# Mutating a minibinder against 3-isopropylmalate dehydratase small subunit 2

The binder covered a surface of helices and loops on 3-isopropylmalate dehydratase small subunit 2 from Methanopyrus kandleri. This surface mixed arginines and other polar residues with leucines, prolines and aromatic side chains.

Target sequence: MRWSGRAHVFGDDVDTDQIIPGRCLRRVSYDELGRYAMTGADPEFPEKVREGDVIVAGKNFGCGSSREQAVMALQQAGVACVVARSFARIFYRNAINRGLPTVEAEEDPTEVVEDGNRVTVDLDELVLRAGSEEVPLREPPEFALQAWREGGLLELVKKNPDKPPWRD

Starting binder, 66 residues long: PTLDELDAMIRALQSEATDAGLALYDMEPGEDPELEEEYKAEVRRLAKEIYVLVKEWHRVEAEAAQ

Co-folded model of the target and the binder:
Amino acid sequence: MRWSGRAHVFGDDVDTDQIIPGRCLRRVSYDELGRYAMTGADPEFPEKVREGDVIVAGKNFGCGSSREQAVMALQQAGVACVVARSFARIFYRNAINRGLPTVEAEEDPTEVVEDGNRVTVDLDELVLRAGSEEVPLREPPEFALQAWREGGLLELVKKNPDKPPWRD
Amino acid sequence: PTLDELDAMIRALQSEATDAGLALYDMEPGEDPELEEEYKAEVRRLAKEIYVLVKEWHRVEAEAAQ
């Protein structure tokens, strides 16, 4: 798997209210969440992001009150992948389940990638590339790779009912 | 149950299975063989429950398509 797009760089401890503000959950239908993606951190993100772009972040991305709407908002905005130093566990699990690629970097990728850089996330070589710079990536679990290929675990199991993804 | 209700039931079980799978992924090899087997058994149990619901989902979808 490989993704290429413009990097949108954020810091440490980007929480779920920054990803999808809590006020939006009471007032916005589920199919419109993408219009509010990341607006808790950057009010202009929905207008800057393009289909295929990459979020690059520090430690603990998706912390706080983790809920699936945060993942849904990023998917609807056209975010192809999130590369972070680390993820909050519940956000990471929700992203796998929903089919949003979430890749851990072995080093802080925000120290290498500048906002607006074009980047390539390469899971075959396990690197994030920005020009001549590379950041090593942690190999994801095989069931995560399968979920990301199929657009989520629900879609995967409906196509392959006799082959549970978590067992390999 | 409706297709939407079946989707919700499957997603809830998938969350439990993914949590167990991530616990296995984070373990060091040989760190705790008893706990490793406990998570593997949990995944096997949840996978069987998911399988039953997915079969029901396909049955209900086929009937709704008529």

Two binder helices met this surface. Each variant was compared with the template, the best design up to that point. All structures and binding outcomes were computed, and none was measured.

## Tyr25 to Gln

Binder Tyr25, in helix 1, lay against target Arg138, Pro140 and Pro141 and hydrogen-bonded to Arg138 and the Glu139 backbone. Upon mutation to Gln, the complex was predicted to form less readily. Of these partners, glutamine kept only Pro141, suggesting that the larger ring covered this loop better.

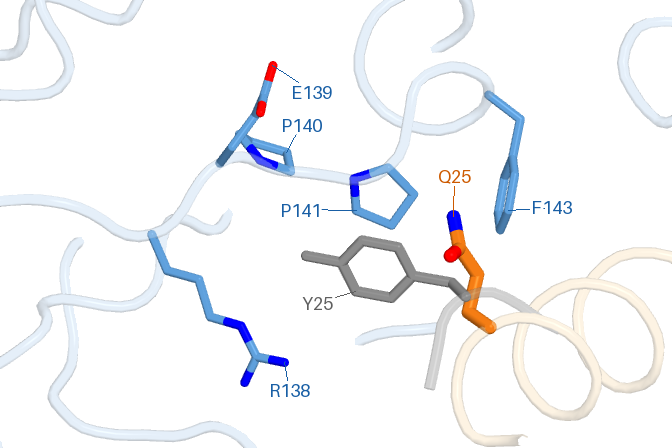
Tyr25 to Gln, with the old side chain gray, the new one orange, and target Arg138, Glu139, Pro140 and Pro141 blue. Each close-up shows one of several predicted models, with close polar atoms joined by dashes; the text goes by what most predictions agree on, which may be fewer bonds.

## Val54 to Tyr

Binder Val54, in helix 2, touched target Val157. The predicted effect of Tyr here was strongly unfavorable for binding. The variant could not be placed reliably on the target, so a lack of room for the ring was only a plausible guess.

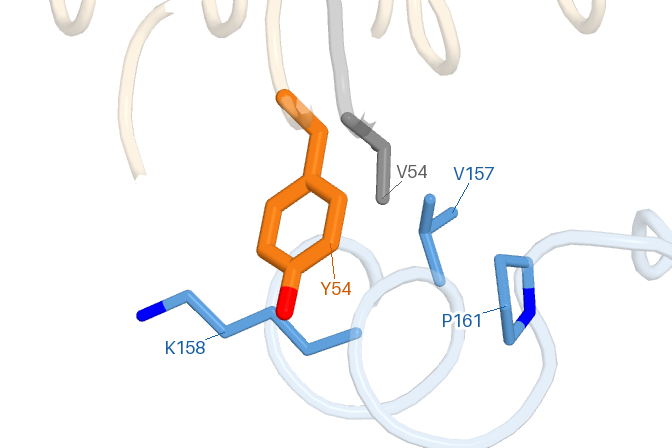
Val54 to Tyr, with target Val157, Lys158 and Pro161.

## Tyr51 to Val

Binder Tyr51, in helix 2, contacted target Pro161 and hydrogen-bonded to Asp162. Compared with the template, Val was predicted to preserve affinity, and it was not adopted. Valine touched Pro161 and Pro164, while binder Lys55 gained a salt bridge to Asp162, perhaps offsetting the lost hydrogen bond.

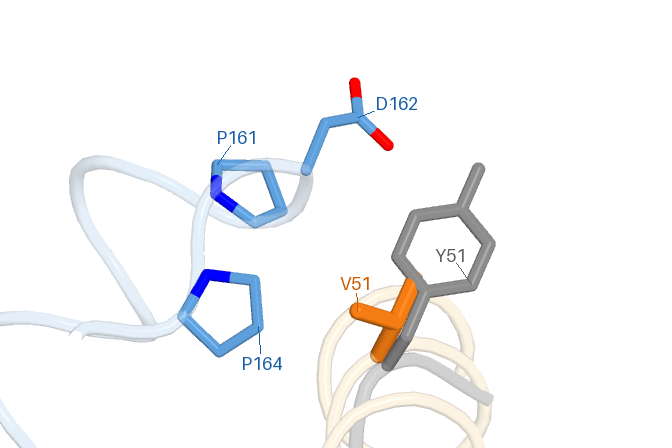
Tyr51 to Val, with target Pro161, Asp162 and Pro164.

## Val43 to Ile

Binder Val43, in helix 2, rested against target Trp166. With Ile there, the modelled complex formed more readily, and this variant became the template. The partner was still Trp166, so the extra carbon probably improved an existing hydrophobic fit.

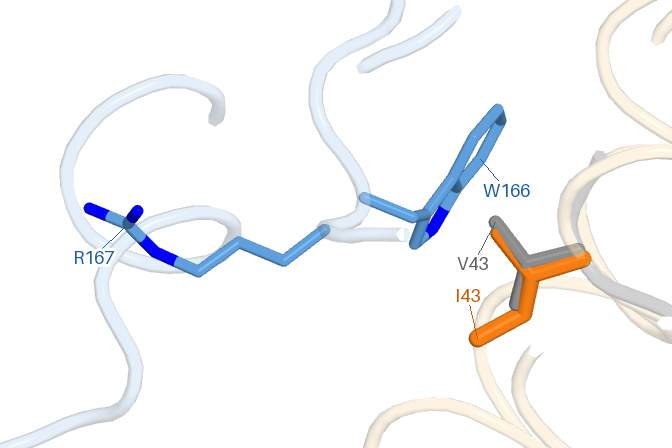
Val43 to Ile, with target Trp166 and Arg167.

## Gln14 to Phe, Ser15 to Asp and Glu37 to Lys

In binder helix 1, Gln14 hydrogen-bonded to the backbone of target Leu153 and Leu154 and touched Leu153 and Trp166, while Ser15 hydrogen-bonded to target Arg93 and Asn97. Glu37, in helix 2, had no stable target partner. Together, the mutations were strongly unfavorable for predicted binding.

Phe14 lost the backbone bonds and met target Leu153, Val157 and Trp166, while binder Ala17 and Thr18 lost contact with Trp166. Asp15 formed a salt bridge with Arg93 and bonded to Asn97, and Lys37 stayed unengaged. The ring may have been too bulky, but no single mutation could be blamed.

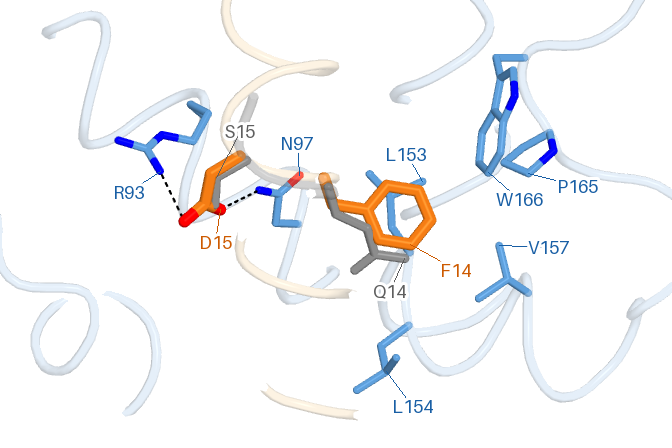
Gln14 to Phe and Ser15 to Asp, with target Arg93, Asn97, Leu153, Val157 and Trp166.

## Ser15 to Ala

Binder Ser15 leaned on target Arg93 and hydrogen-bonded to it and to Asn97. Ala was expected to match the template's affinity, and Ser stayed. Alanine still touched Arg93 without those bonds, suggesting that the hydroxyl added little, although a new salt bridge from binder Arg44 to target Asp168 may have compensated.

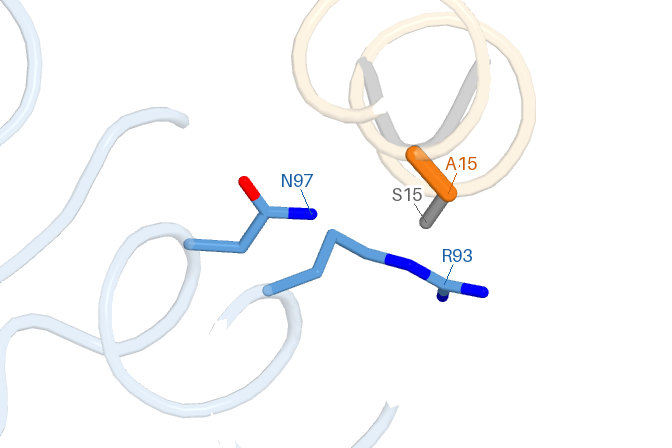
Ser15 to Ala, with target Arg93 and Asn97.

## Gln14 to Leu

Binder Gln14 held a polar amide against target Leu153 and Trp166, bonding to the nearby backbone. Upon mutation to Leu, the complex was predicted to form slightly more readily, and Leu14 joined Ile43 in the template. Leucine nestled among target Leu153, Leu154, Val157 and Trp166. Hydrophobic contact apparently just outweighed the lost hydrogen bonds, including that from binder Thr18 to Trp166.

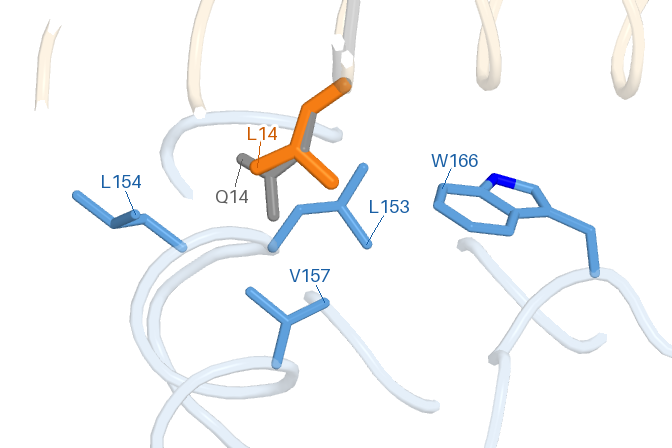
Gln14 to Leu, with target Leu153, Leu154, Val157 and Trp166.

## Gly21 to Met

Binder Gly21, in helix 1, only grazed target Phe143. The computed effect of Met was unfavorable for binding. Methionine reached Phe143 and Trp166, but binder Ala17 lost Trp166, Asp7 lost target Leu154, and Tyr25 lost its hydrogen bond to target Arg138. In this template, filling the gap may have disturbed the fit elsewhere.

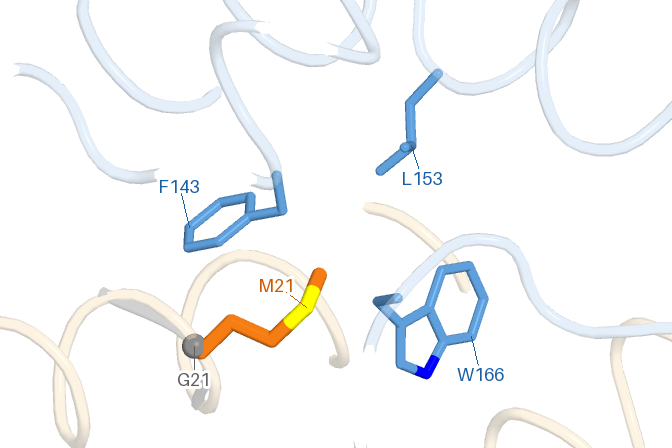
Gly21 to Met, with target Phe143, Leu153 and Trp166.

## Ala17 to Val, Gly21 to Met and Lys55 to Tyr

In binder helix 1, Ala17 touched target Trp166 and Gly21 brushed Phe143. Lys55, in helix 2, made no lasting target contact. The combination was predicted to enhance affinity slightly over the template, and all three mutations were carried forward.

Val17, Met21 and binder Ala47 all contacted Trp166, and Met21 also met Phe143. Tyr55 found no stable partner, and binder Tyr25 lost target Arg138 and Pro140. Val17 may have helped methionine fit around the tryptophan, but its contribution was never isolated.

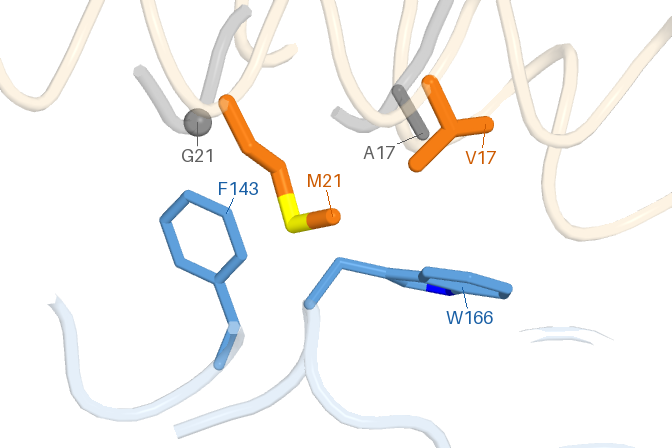
Gly21 to Met and Ala17 to Val, with target Phe143 and Trp166.

## Thr18 to Ile

Binder Thr18, in helix 1, touched target Arg93 and Ile96 and hydrogen-bonded to Asn97. With Ile in its place, the modelled complex formed less readily. Isoleucine touched these residues and Leu153 but could not make the hydrogen bond, and binder Asp19 and Leu22 no longer rested against Arg93. Disturbing this polar patch seemed costly, at least with Ser15 still present in the binder.

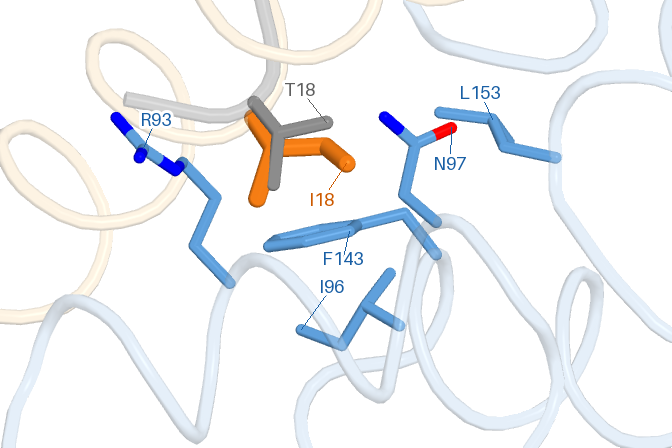
Thr18 to Ile, with target Arg93, Ile96, Asn97 and Leu153.

## Asp7 to Val

Binder Asp7, in helix 1, contacted target Leu154 and formed a salt bridge with Lys158. The mutation to Val was neutral for predicted binding and was not kept. Valine scarcely reached Leu154, while binder Trp57 and His58 gained contact with Leu154 and Lys158, respectively. The salt bridge appeared dispensable.

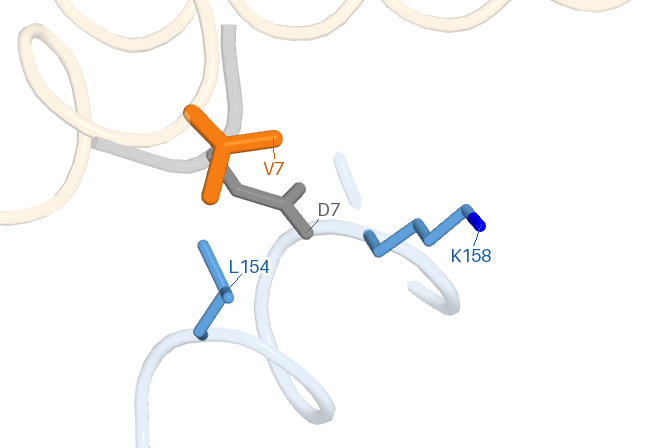
Asp7 to Val, with target Leu154 and Lys158.

## Arg11 to Trp

Binder Arg11, in helix 1, lay against target Leu154, near the like charge of Arg98. Relative to the template, Trp was predicted to reduce affinity. Tryptophan met target Glu68, Asn94, Asn97 and Arg98 instead, while binder Asp7 lost Leu154, Leu14 lost Trp166, and Ser15 lost its bond to Asn97. These losses probably outweighed any relief of charge repulsion.

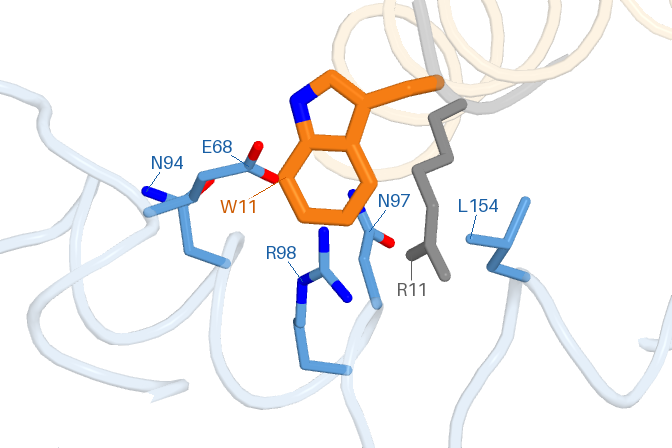
Arg11 to Trp, with target Glu68, Asn94, Asn97, Arg98 and Leu154.

## Ser15 to Ala, Thr18 to Ile and Glu42 to Lys

Binder Ser15 and Thr18 both touched target Arg93 and hydrogen-bonded to Asn97, whereas Glu42, in helix 2, had no consistent target contact. Upon mutation of all three, the complex was predicted to form about as readily, and the template stood.

Ala15 touched Arg93, Ile18 made the same contacts as it had alone, and Lys42 stayed unengaged. The accompanying mutations apparently offset the cost of Ile18, though the contacts did not show how.

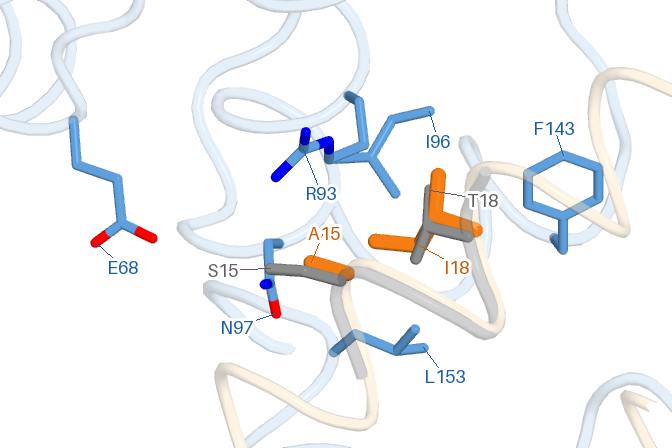
Thr18 to Ile and Ser15 to Ala, with target Arg93, Ile96, Asn97 and Leu153.

## Ser15 to Ala, Thr18 to Ile and Glu38 to Ala

The same binder partners of target Asn97 were mutated along with Glu38, a helix 2 residue with no stable target contact. The computed effect on binding was neutral, leaving the template unchanged. Ala15 and Ile18 repeated their contacts, and Ala38 found no partner. Since both combinations shared Ala15, it was the likeliest reason that Ile18 was tolerated.

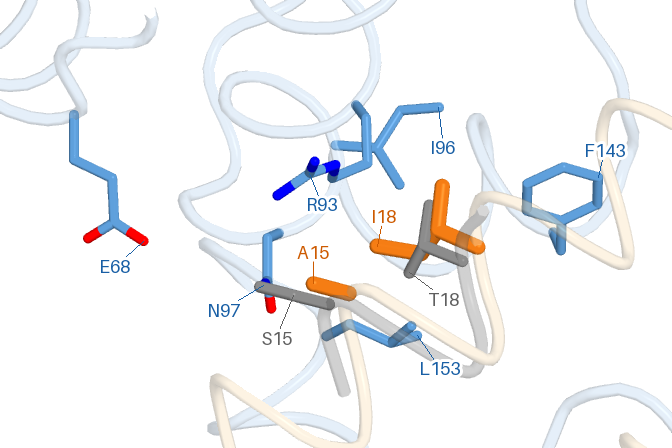
Thr18 to Ile and Ser15 to Ala, with target Arg93, Ile96, Asn97 and Phe143.

## What the predictions favored

The best design carried Gln14 to Leu, Ala17 to Val, Gly21 to Met, Val43 to Ile and Lys55 to Tyr. It was predicted to bind far better than the starting binder, with a confidently modelled interface.

Final sequence: PTLDELDAMIRALLSEVTDAMLALYDMEPGEDPELEEEYKAEIRRLAKEIYVLVYEWHRVEAEAAQ

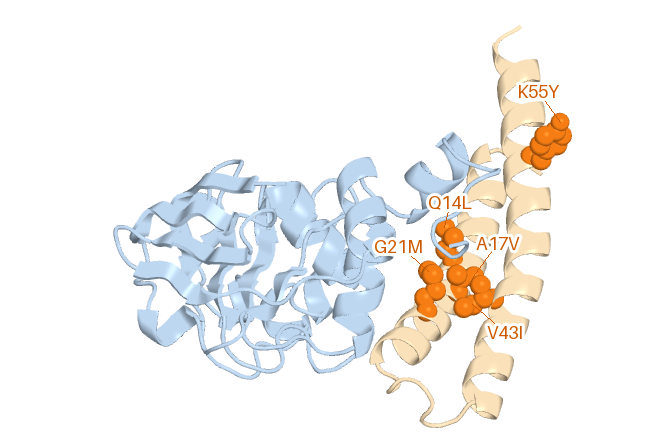
The final complex, with the target pale blue, the binder pale orange and side chains that differ from the start as orange spheres.

The predictions favored nonpolar, nonaromatic side chains around target Trp166: Ile at binder position 43, Leu at 14, and Val17 with Met21, a pair that helped only as tested alongside Tyr55. They also favored keeping a small Val54 against target Val157, Tyr25 on the Pro141 loop, Arg11 beside Leu154, and Thr18 bonded to Asn97.

Binder positions 7, 15 and 51 each tolerated losing their polar contacts. The changes to avoid were Tyr at 54, Trp at 11, Gln at 25, the combination containing Phe14 and Asp15, and either Met21 or Ile18 introduced alone.